Researcher: The target is Si:ch211-102c2.4, from Cyprinoidei: MILITAFVLVILTGHSTSEYLQTLECPYENRNISTTRQRVWCKRDAHDENCCTGLSFQSSVTVLEGGKVDVEDDGKRFKVSVRELPQGDGVYWCGFMTEDKVIVKLAEDYFTERKAVIKTT

The starting nanobody, numbered sequentially like the target, is: QVQLQESGGGLVQAGGSLRLSCAVSGSISSINATGWYRQAPGKQREFVASISSGGSTNYRDSVKGRFTISRDNAKNTVYLQMNSLKPEDTAVYYCNALEFDEAGRFSQRNYWGQGTQVTVSS

Modelled complex:
């Protein structure tokens, strides 16, 4: 009886019910960063370690990559939470973009869509 | 599609000066930063100085006050004035240009020159 109602409520209330593969926290509390300063989420190039490809966005943005990536910005840090990696496995940066389009990296981590394999003896 | 040509390297005694030049040509409208890196034998390439399209400069701490980066926009040329040179400054100096493109996802691309040798004798 309640299951049908729960299905309808889940469908009506959200598109973000999948588990995250991984998150990255990007602290900026001591940098006096405005809400309009462009945040970045980008994949580092495999060969050119100072080059990145990705998206820039303001603090009001909560969804990237067509729903594959969520962002939460609380004024002290922003957190990127990934369901899928449309650019594939690799090192990703989070940070800010200056007016001159220079990227200021705050954090980086390796992201993968592969699940961990637990080996037993 | 971006070419970088360094010049101005050479041999100089400690305490001397050199000016490096980097001529930037090709499709340069999307270049948002230009600068210098250096590499000594057996060491990793390290940042020296950069200048953004807006004119903001940045320097490695060990060269601050001795080196000055500047740009001549009419010639599309970036200069590194190196004063009070030390034997530790001996390296191959590489010009670097950073491209920024915003078609779809933004992307960045490095361009590198062939390098110019700077040797500082004691």
């Amino acid at each position: 009886m309640i299951l049908i109602t729960a299905f309808v409520l889940v469908i009506l209330t959200g598109h973000s019910t999948s588990e995250y593969l991984q998150t990255l926290e990007c602290p900026y509390e001591n940098r006096n960063i405005s809400t309009t300063r462009q945040r970045v989420w980008c994949k580092r190039d495999a060969h050119d370690e100072n080059c990145c490809t990705g998206l820039s966005f303001q603090s009001s943005v909560t969804v990237l990559e067509g729903g594959k990536v969520d962002v939460e910005d609380d004024g002290k840090r922003f957190k990127v939470s990934v369901r899928e990696l449309p650019q594939g496995d690799g090192v990703y940066w989070c940070g800010f973009m200056t007016e001159d389009k220079v990227i200021v990296k705050l954090a980086e981590d390796y992201f993968t869509e592969r699940k961990a394999v637990i080996k037993t003896t | 599609q971006v070419q970088l040509q360094e010049s101005g390297g050479g041999l100089v005694q400690a305490g001397g000066s050199l000016r490096l030049s980097c001529a930037v040509s090709g499709s340069i409208s999307s270049i948002n930063a230009t600068g210098w890196y250096r590499q000594a034998p057996g060491k990793q390439r390290e940042f020296v100085a950069s200048i953004s399209s807006g004119g903001s400069t940045n320097y490695r701490d060990s060269v601050k006050g001795r080196f000055t980066i500047s740009r001549d926009n009419a010639k599309n040329t970036v200069y590194l004035q190196m004063n009070s040179l030390k034997p530790e400054d001996t390296a191959v100096y590489y010009c670097n240009a950073l491209e920024f493109d915003e078609a779809g996802r933004f992307s960045q691309r490095n361009y590198w020159g062939q390098g110019t040798q700077v040797t500082v004798s004691s």

Where does it sit?

Modeller: The structures and binding outcomes here are all computed, not measured. CDR3 runs along the target's C52–G54 strand, with binder F106 against a hydrophobic patch including target V40, L55, M97 and I103. CDR1 and CDR2 meet the loop around target D100.

Researcher: What does S52T+S107I do?

Modeller: Predicted binding is unchanged. In CDR2, threonine keeps serine's hydrogen bond to target D100. In CDR3, I107 only grazes target T53, where serine packed. The starting sequence remains the working design.

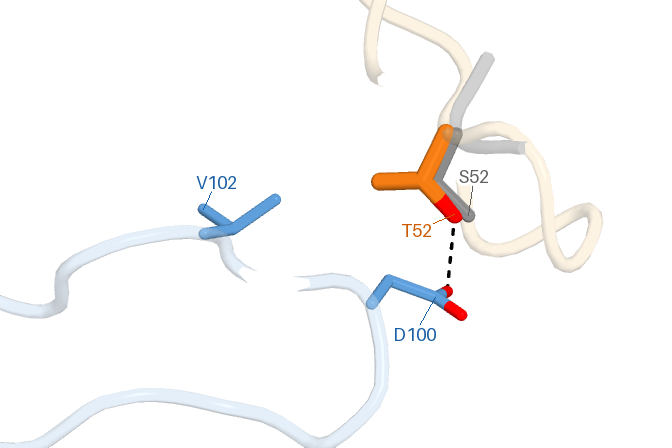
S52T near target D100 and V102, with the old side chain gray, the new one orange and target residues blue. These views use one predicted model apiece and draw its polar contacts as dashes; the discussion ignores those that don't recur across predictions.

Researcher: And S56K+R105K?

Modeller: A predicted loss. The mutant has no reliable pose, so its contacts are unknown. Binder S56 only skimmed target D100, while R105 formed a salt bridge with target E65. Lysine may not reproduce arginine's fit, though either substitution could be responsible.

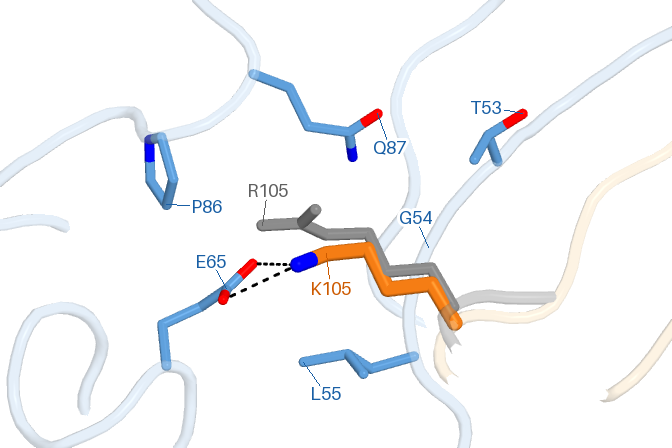
R105K beside target T53, G54, E65 and Q87.

Researcher: What about L98I+R105H+S107T?

Modeller: The modelled interface improves, making this the working design. In CDR3, I98 packs against target K101 and V102, whereas leucine hardly reached the target. H105 replaces the salt bridge to target E65 with a hydrogen bond and lies against L55. T107 makes only light contact, and binder R109 gains a salt bridge with target D48. No single substitution can take the credit.

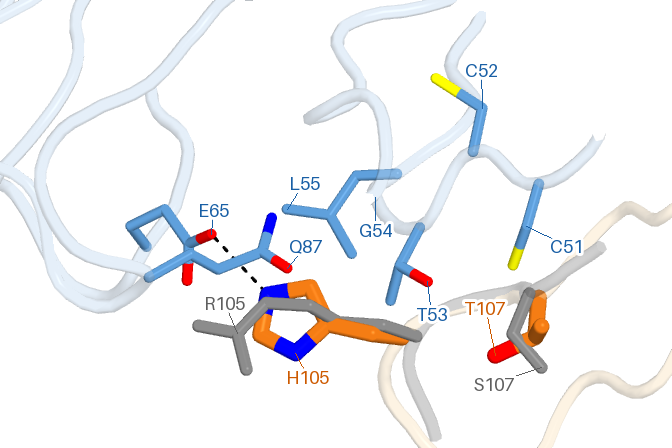
R105H+S107T along target C51–L55, with E65 and Q87.

Researcher: How does A103G+G104R fare?

Modeller: It gives a predicted gain, and both substitutions are carried forward. CDR3 position 103 has no lasting target contact either way. Where glycine brushed target L55, R104 forms a salt bridge with E65. That charge pairing may help, as might the flexibility of G103.

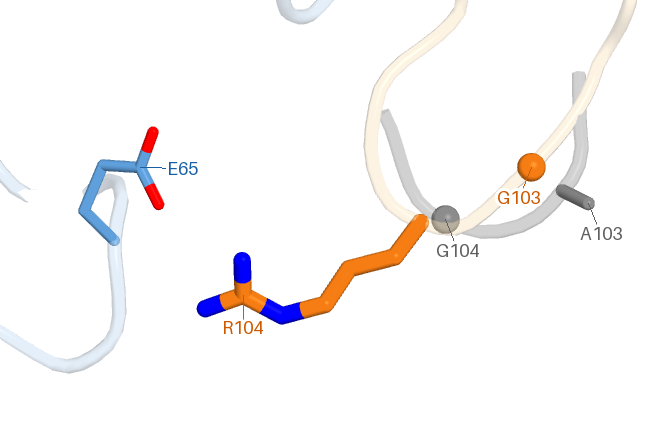
A103G+G104R near target E65.

Researcher: Then R104H+N110S?

Modeller: It scores level with the working design and isn't kept. H104 gives up the bridge to target E65, suggesting that the bridge is dispensable. S110 loses asparagine's packing on target N50 but keeps the backbone hydrogen bond, which needs no particular side chain.

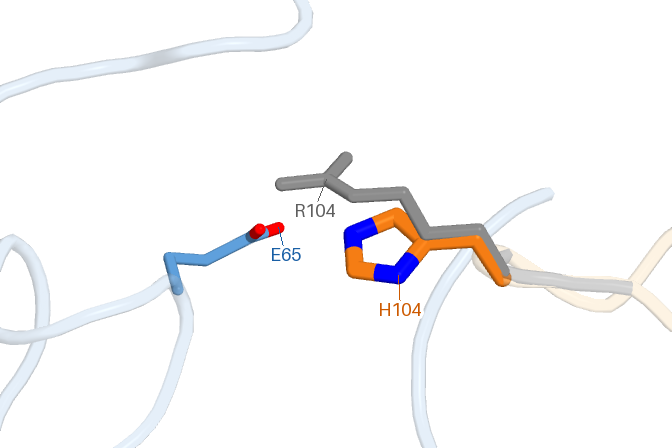
R104H near target E65.

Researcher: What happens with S50Y+R104F?

Modeller: Predicted binding is reduced. In CDR2, Y50 trades serine's hydrogen bond to target D100 for packing on V102, and F104 cannot pair with target E65. Since the previous mutant tolerated losing that bridge, the bulky tyrosine is my tentative suspect.

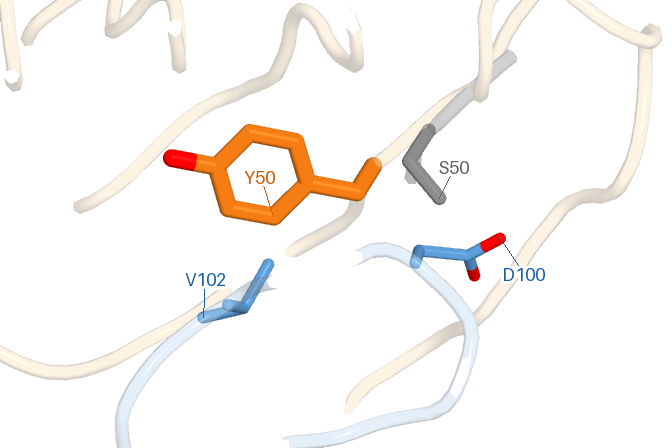
S50Y beside target D100 and V102.

Researcher: And reverting with I98L+H105R?

Modeller: The calculation disfavors it. L98 still packs on target K101 and V102, and R105 restores its salt bridge to E65, but binder S50 loses its hydrogen bond to target D100. Shape may matter more than added charge here.

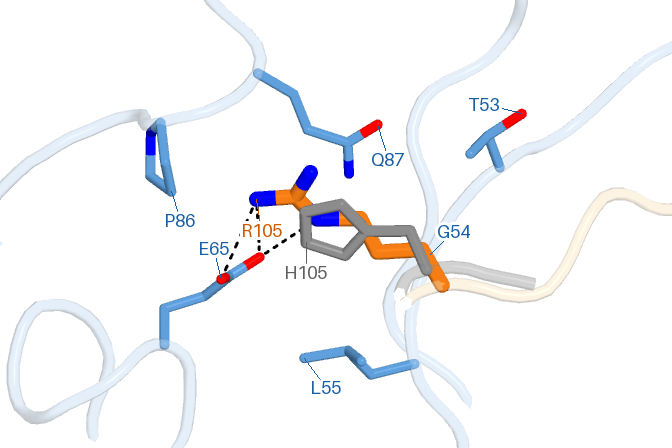
H105R among target T53, L55, E65 and Q87.

Researcher: What of N32D+T107S?

Modeller: A large predicted loss, with no dependable pose. In CDR1, N32 packed on target K101, while T107 lightly touched the target strand. Aspartate might suit the lysine, but it also brings negative charge near target D100. Repulsion is only a guess.

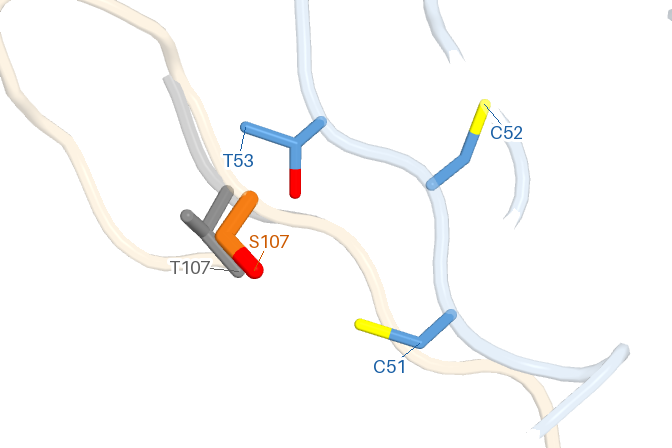
T107S beside target C51, C52 and T53.

Researcher: How about N58K+H105Y+F106N?

Modeller: The modelled interface deteriorates sharply. In CDR2, K58 turns a hydrogen bond with target D100 into a salt bridge, and Y105 keeps histidine's contacts. N106 hydrogen-bonds to target S56 but abandons phenylalanine's packing on V40, C42, L55, M97 and I103. Leaving that hydrophobic patch uncovered is the likeliest cost.

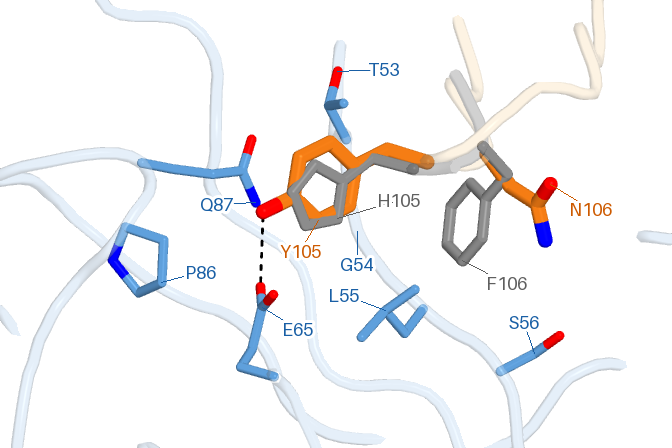
H105Y+F106N near target G54, L55, S56 and E65.

Researcher: And S52N+F106W?

Modeller: This is favored by the calculation and becomes the working design. N52 hydrogen-bonds to target D100, which serine was by now only grazing. W106 covers the hydrophobic patch and adds hydrogen bonds to target S56 and the G54 backbone, while binder T107 gains one to target T53. Either substitution could drive the improvement.

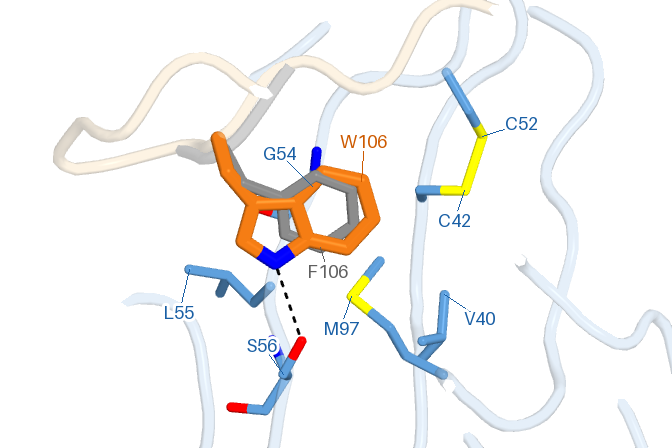
F106W against target V40, C42, G54, S56 and M97.

Researcher: What does F100E+Q108I give?

Modeller: It scores far below the working design. In CDR3, E100 forms a salt bridge with target K101 but loses phenylalanine's packing on M97. I108 packs on target M97, yet cannot make glutamine's hydrogen bond to the K101 backbone. An exposed charge pair may be poor compensation for those losses.

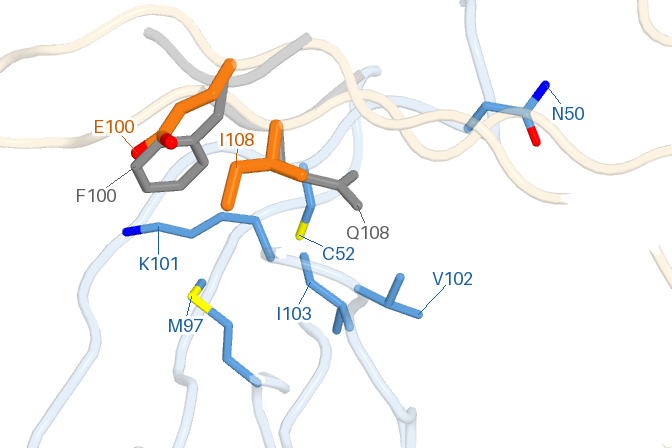
F100E+Q108I near target C52, M97, K101 and I103.

Researcher: What about A33P+F100G+N110Y?

Modeller: Predicted binding is greatly reduced, and the pose is uncertain. Glycine removes the ring that rested on target M97 and K101. Proline could strain CDR1 near target D100, and tyrosine adds bulk beside target N50. Their effects can't be separated.

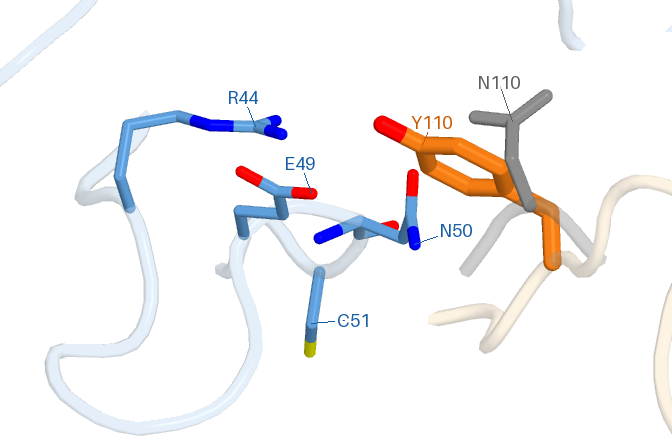
N110Y, laid onto the earlier design's pose, near target R44, E49, N50 and C51.

Researcher: And I98V+F100T?

Modeller: A heavy predicted loss, again without a trustworthy pose. Both substitutions shrink side chains that packed around target M97, K101 and V102, so they plausibly leave that surface poorly covered.

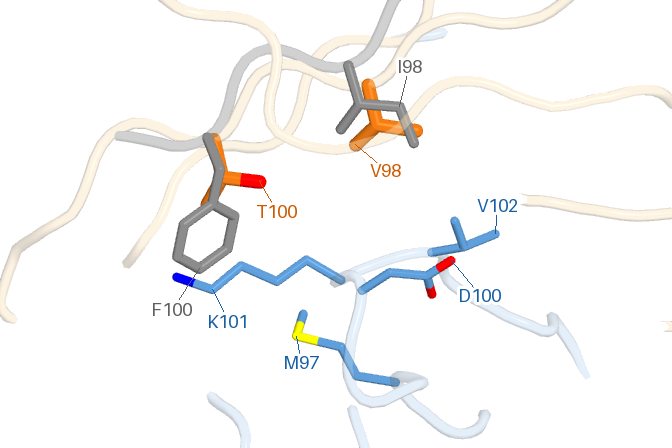
I98V+F100T near target M97, K101 and V102.

Researcher: How does F100I+Q108L do?

Modeller: It is strongly disfavored by the calculation. I100 loses target M97 and scarcely reaches K101. L108 packs on target K101 instead of hydrogen-bonding to its backbone, and binder N52 loses its bond to target D100. Hydrophobicity alone seems insufficient at these positions.

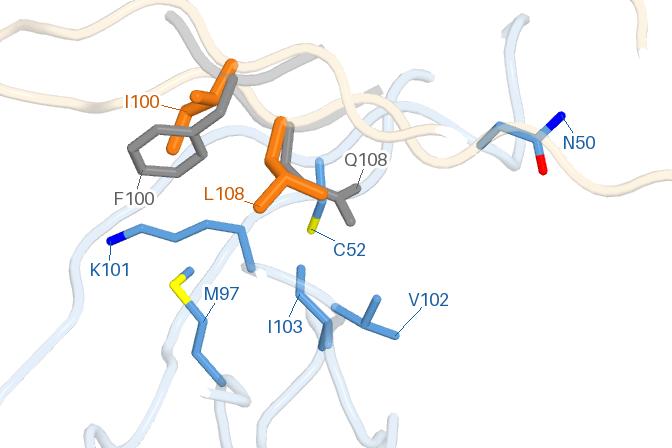
F100I+Q108L near target C52, M97, K101 and I103.

Researcher: What about H105Y+W106F?

Modeller: Predicted binding holds steady, and the working design stays. Y105 preserves the hydrogen bond to target E65. F106 drops tryptophan's extra hydrogen bonds but still covers the hydrophobic patch. Aromatic packing is probably what counts, unless the substitutions offset each other.

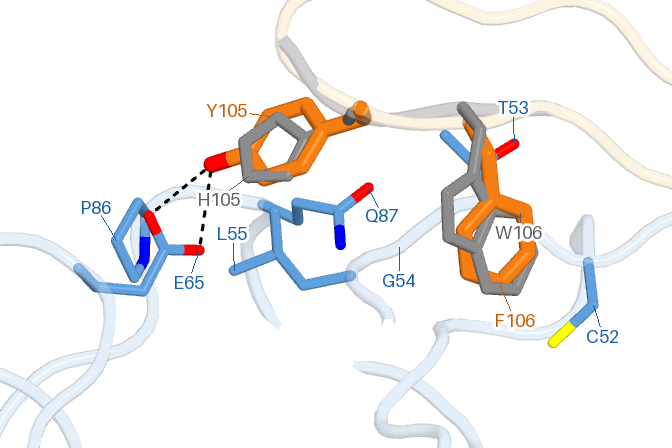
H105Y+W106F near target G54, L55, E65 and Q87.

Researcher: And R104Y+T107I+R109N?

Modeller: The modelled interface deteriorates badly. Y104 hydrogen-bonds to target E65, where arginine was now merely brushing L55. However, I107 loses the hydrogen bond to target T53, and N109 loses the salt bridge to D48. Isoleucine at 107 appeared in an earlier neutral mutant, so I suspect the missing bridge more.

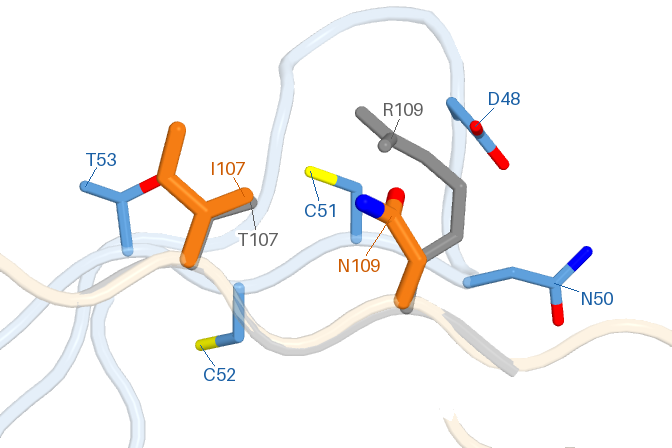
T107I+R109N near target D48, C51 and T53.

Researcher: What comes of I98L+N110H?

Modeller: A predicted loss. L98 retains isoleucine's partners, and H110 keeps the backbone bond to target N50 without the packing. Elsewhere, binder N32 and N52 lose their contacts with target K101 and D100. Both mutants with I98L fare worse, hinting that isoleucine's branching fits better.

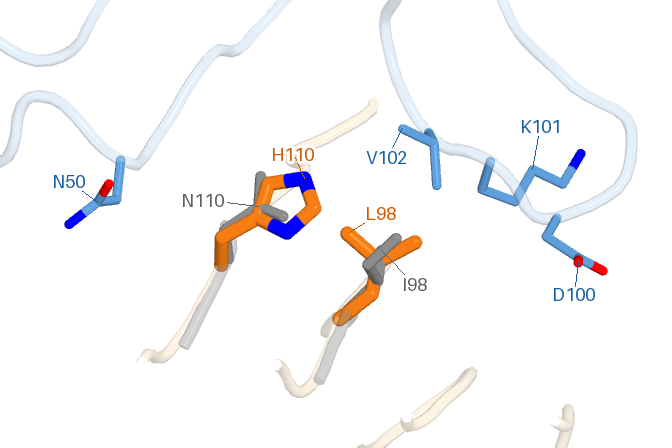
I98L+N110H near target N50, K101 and V102.

Researcher: And H105R+Q108L?

Modeller: It scores below the working design. R105 swaps the hydrogen bond with target E65 for a salt bridge, while L108 forfeits the bond to the target's K101 backbone. The loss is milder than with F100I+Q108L, which suggests that binder F100 matters in its own right.

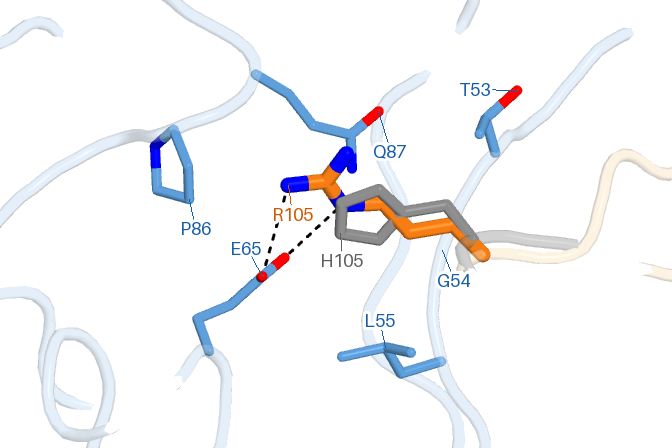
H105R beside target T53, L55, E65 and Q87.

Researcher: Which design comes out best?

Modeller: The working design, with S52N+L98I+A103G+G104R+R105H+F106W+S107T. It scores far above the start and has a confidently predicted interface: QVQLQESGGGLVQAGGSLRLSCAVSGSISSINATGWYRQAPGKQREFVASINSGGSTNYRDSVKGRFTISRDNAKNTVYLQMNSLKPEDTAVYYCNAIEFDEGRHWTQRNYWGQGTQVTVSS

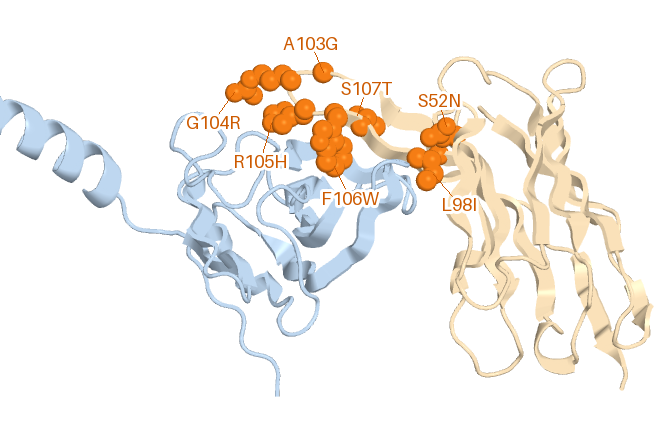
The final complex, with the target pale blue, the binder pale orange and side chains that differ from the start as orange spheres.

Researcher: So what does this target want from a binder?

Modeller: The predictions favor a CDR3 that hydrogen-bonds through its backbone to target N50, C52 and G54, anchored by tryptophan or phenylalanine at binder 106 on the hydrophobic patch. They favor binder F100 and I98 around target M97, K101 and V102, and histidine or perhaps tyrosine at binder 105 beside target E65.

The preferred polar contacts are binder T107 with target T53, Q108 with the K101 backbone, and R109 with D48. Compact hydrogen-bond donors at binder 50, 52 and 58 suit target D100.

Avoid small or polar replacements for the aromatics at binder 100 and 106, aliphatic residues at 108, and trading packing for a salt bridge. Every mutant combines substitutions, so these individual preferences remain inferences.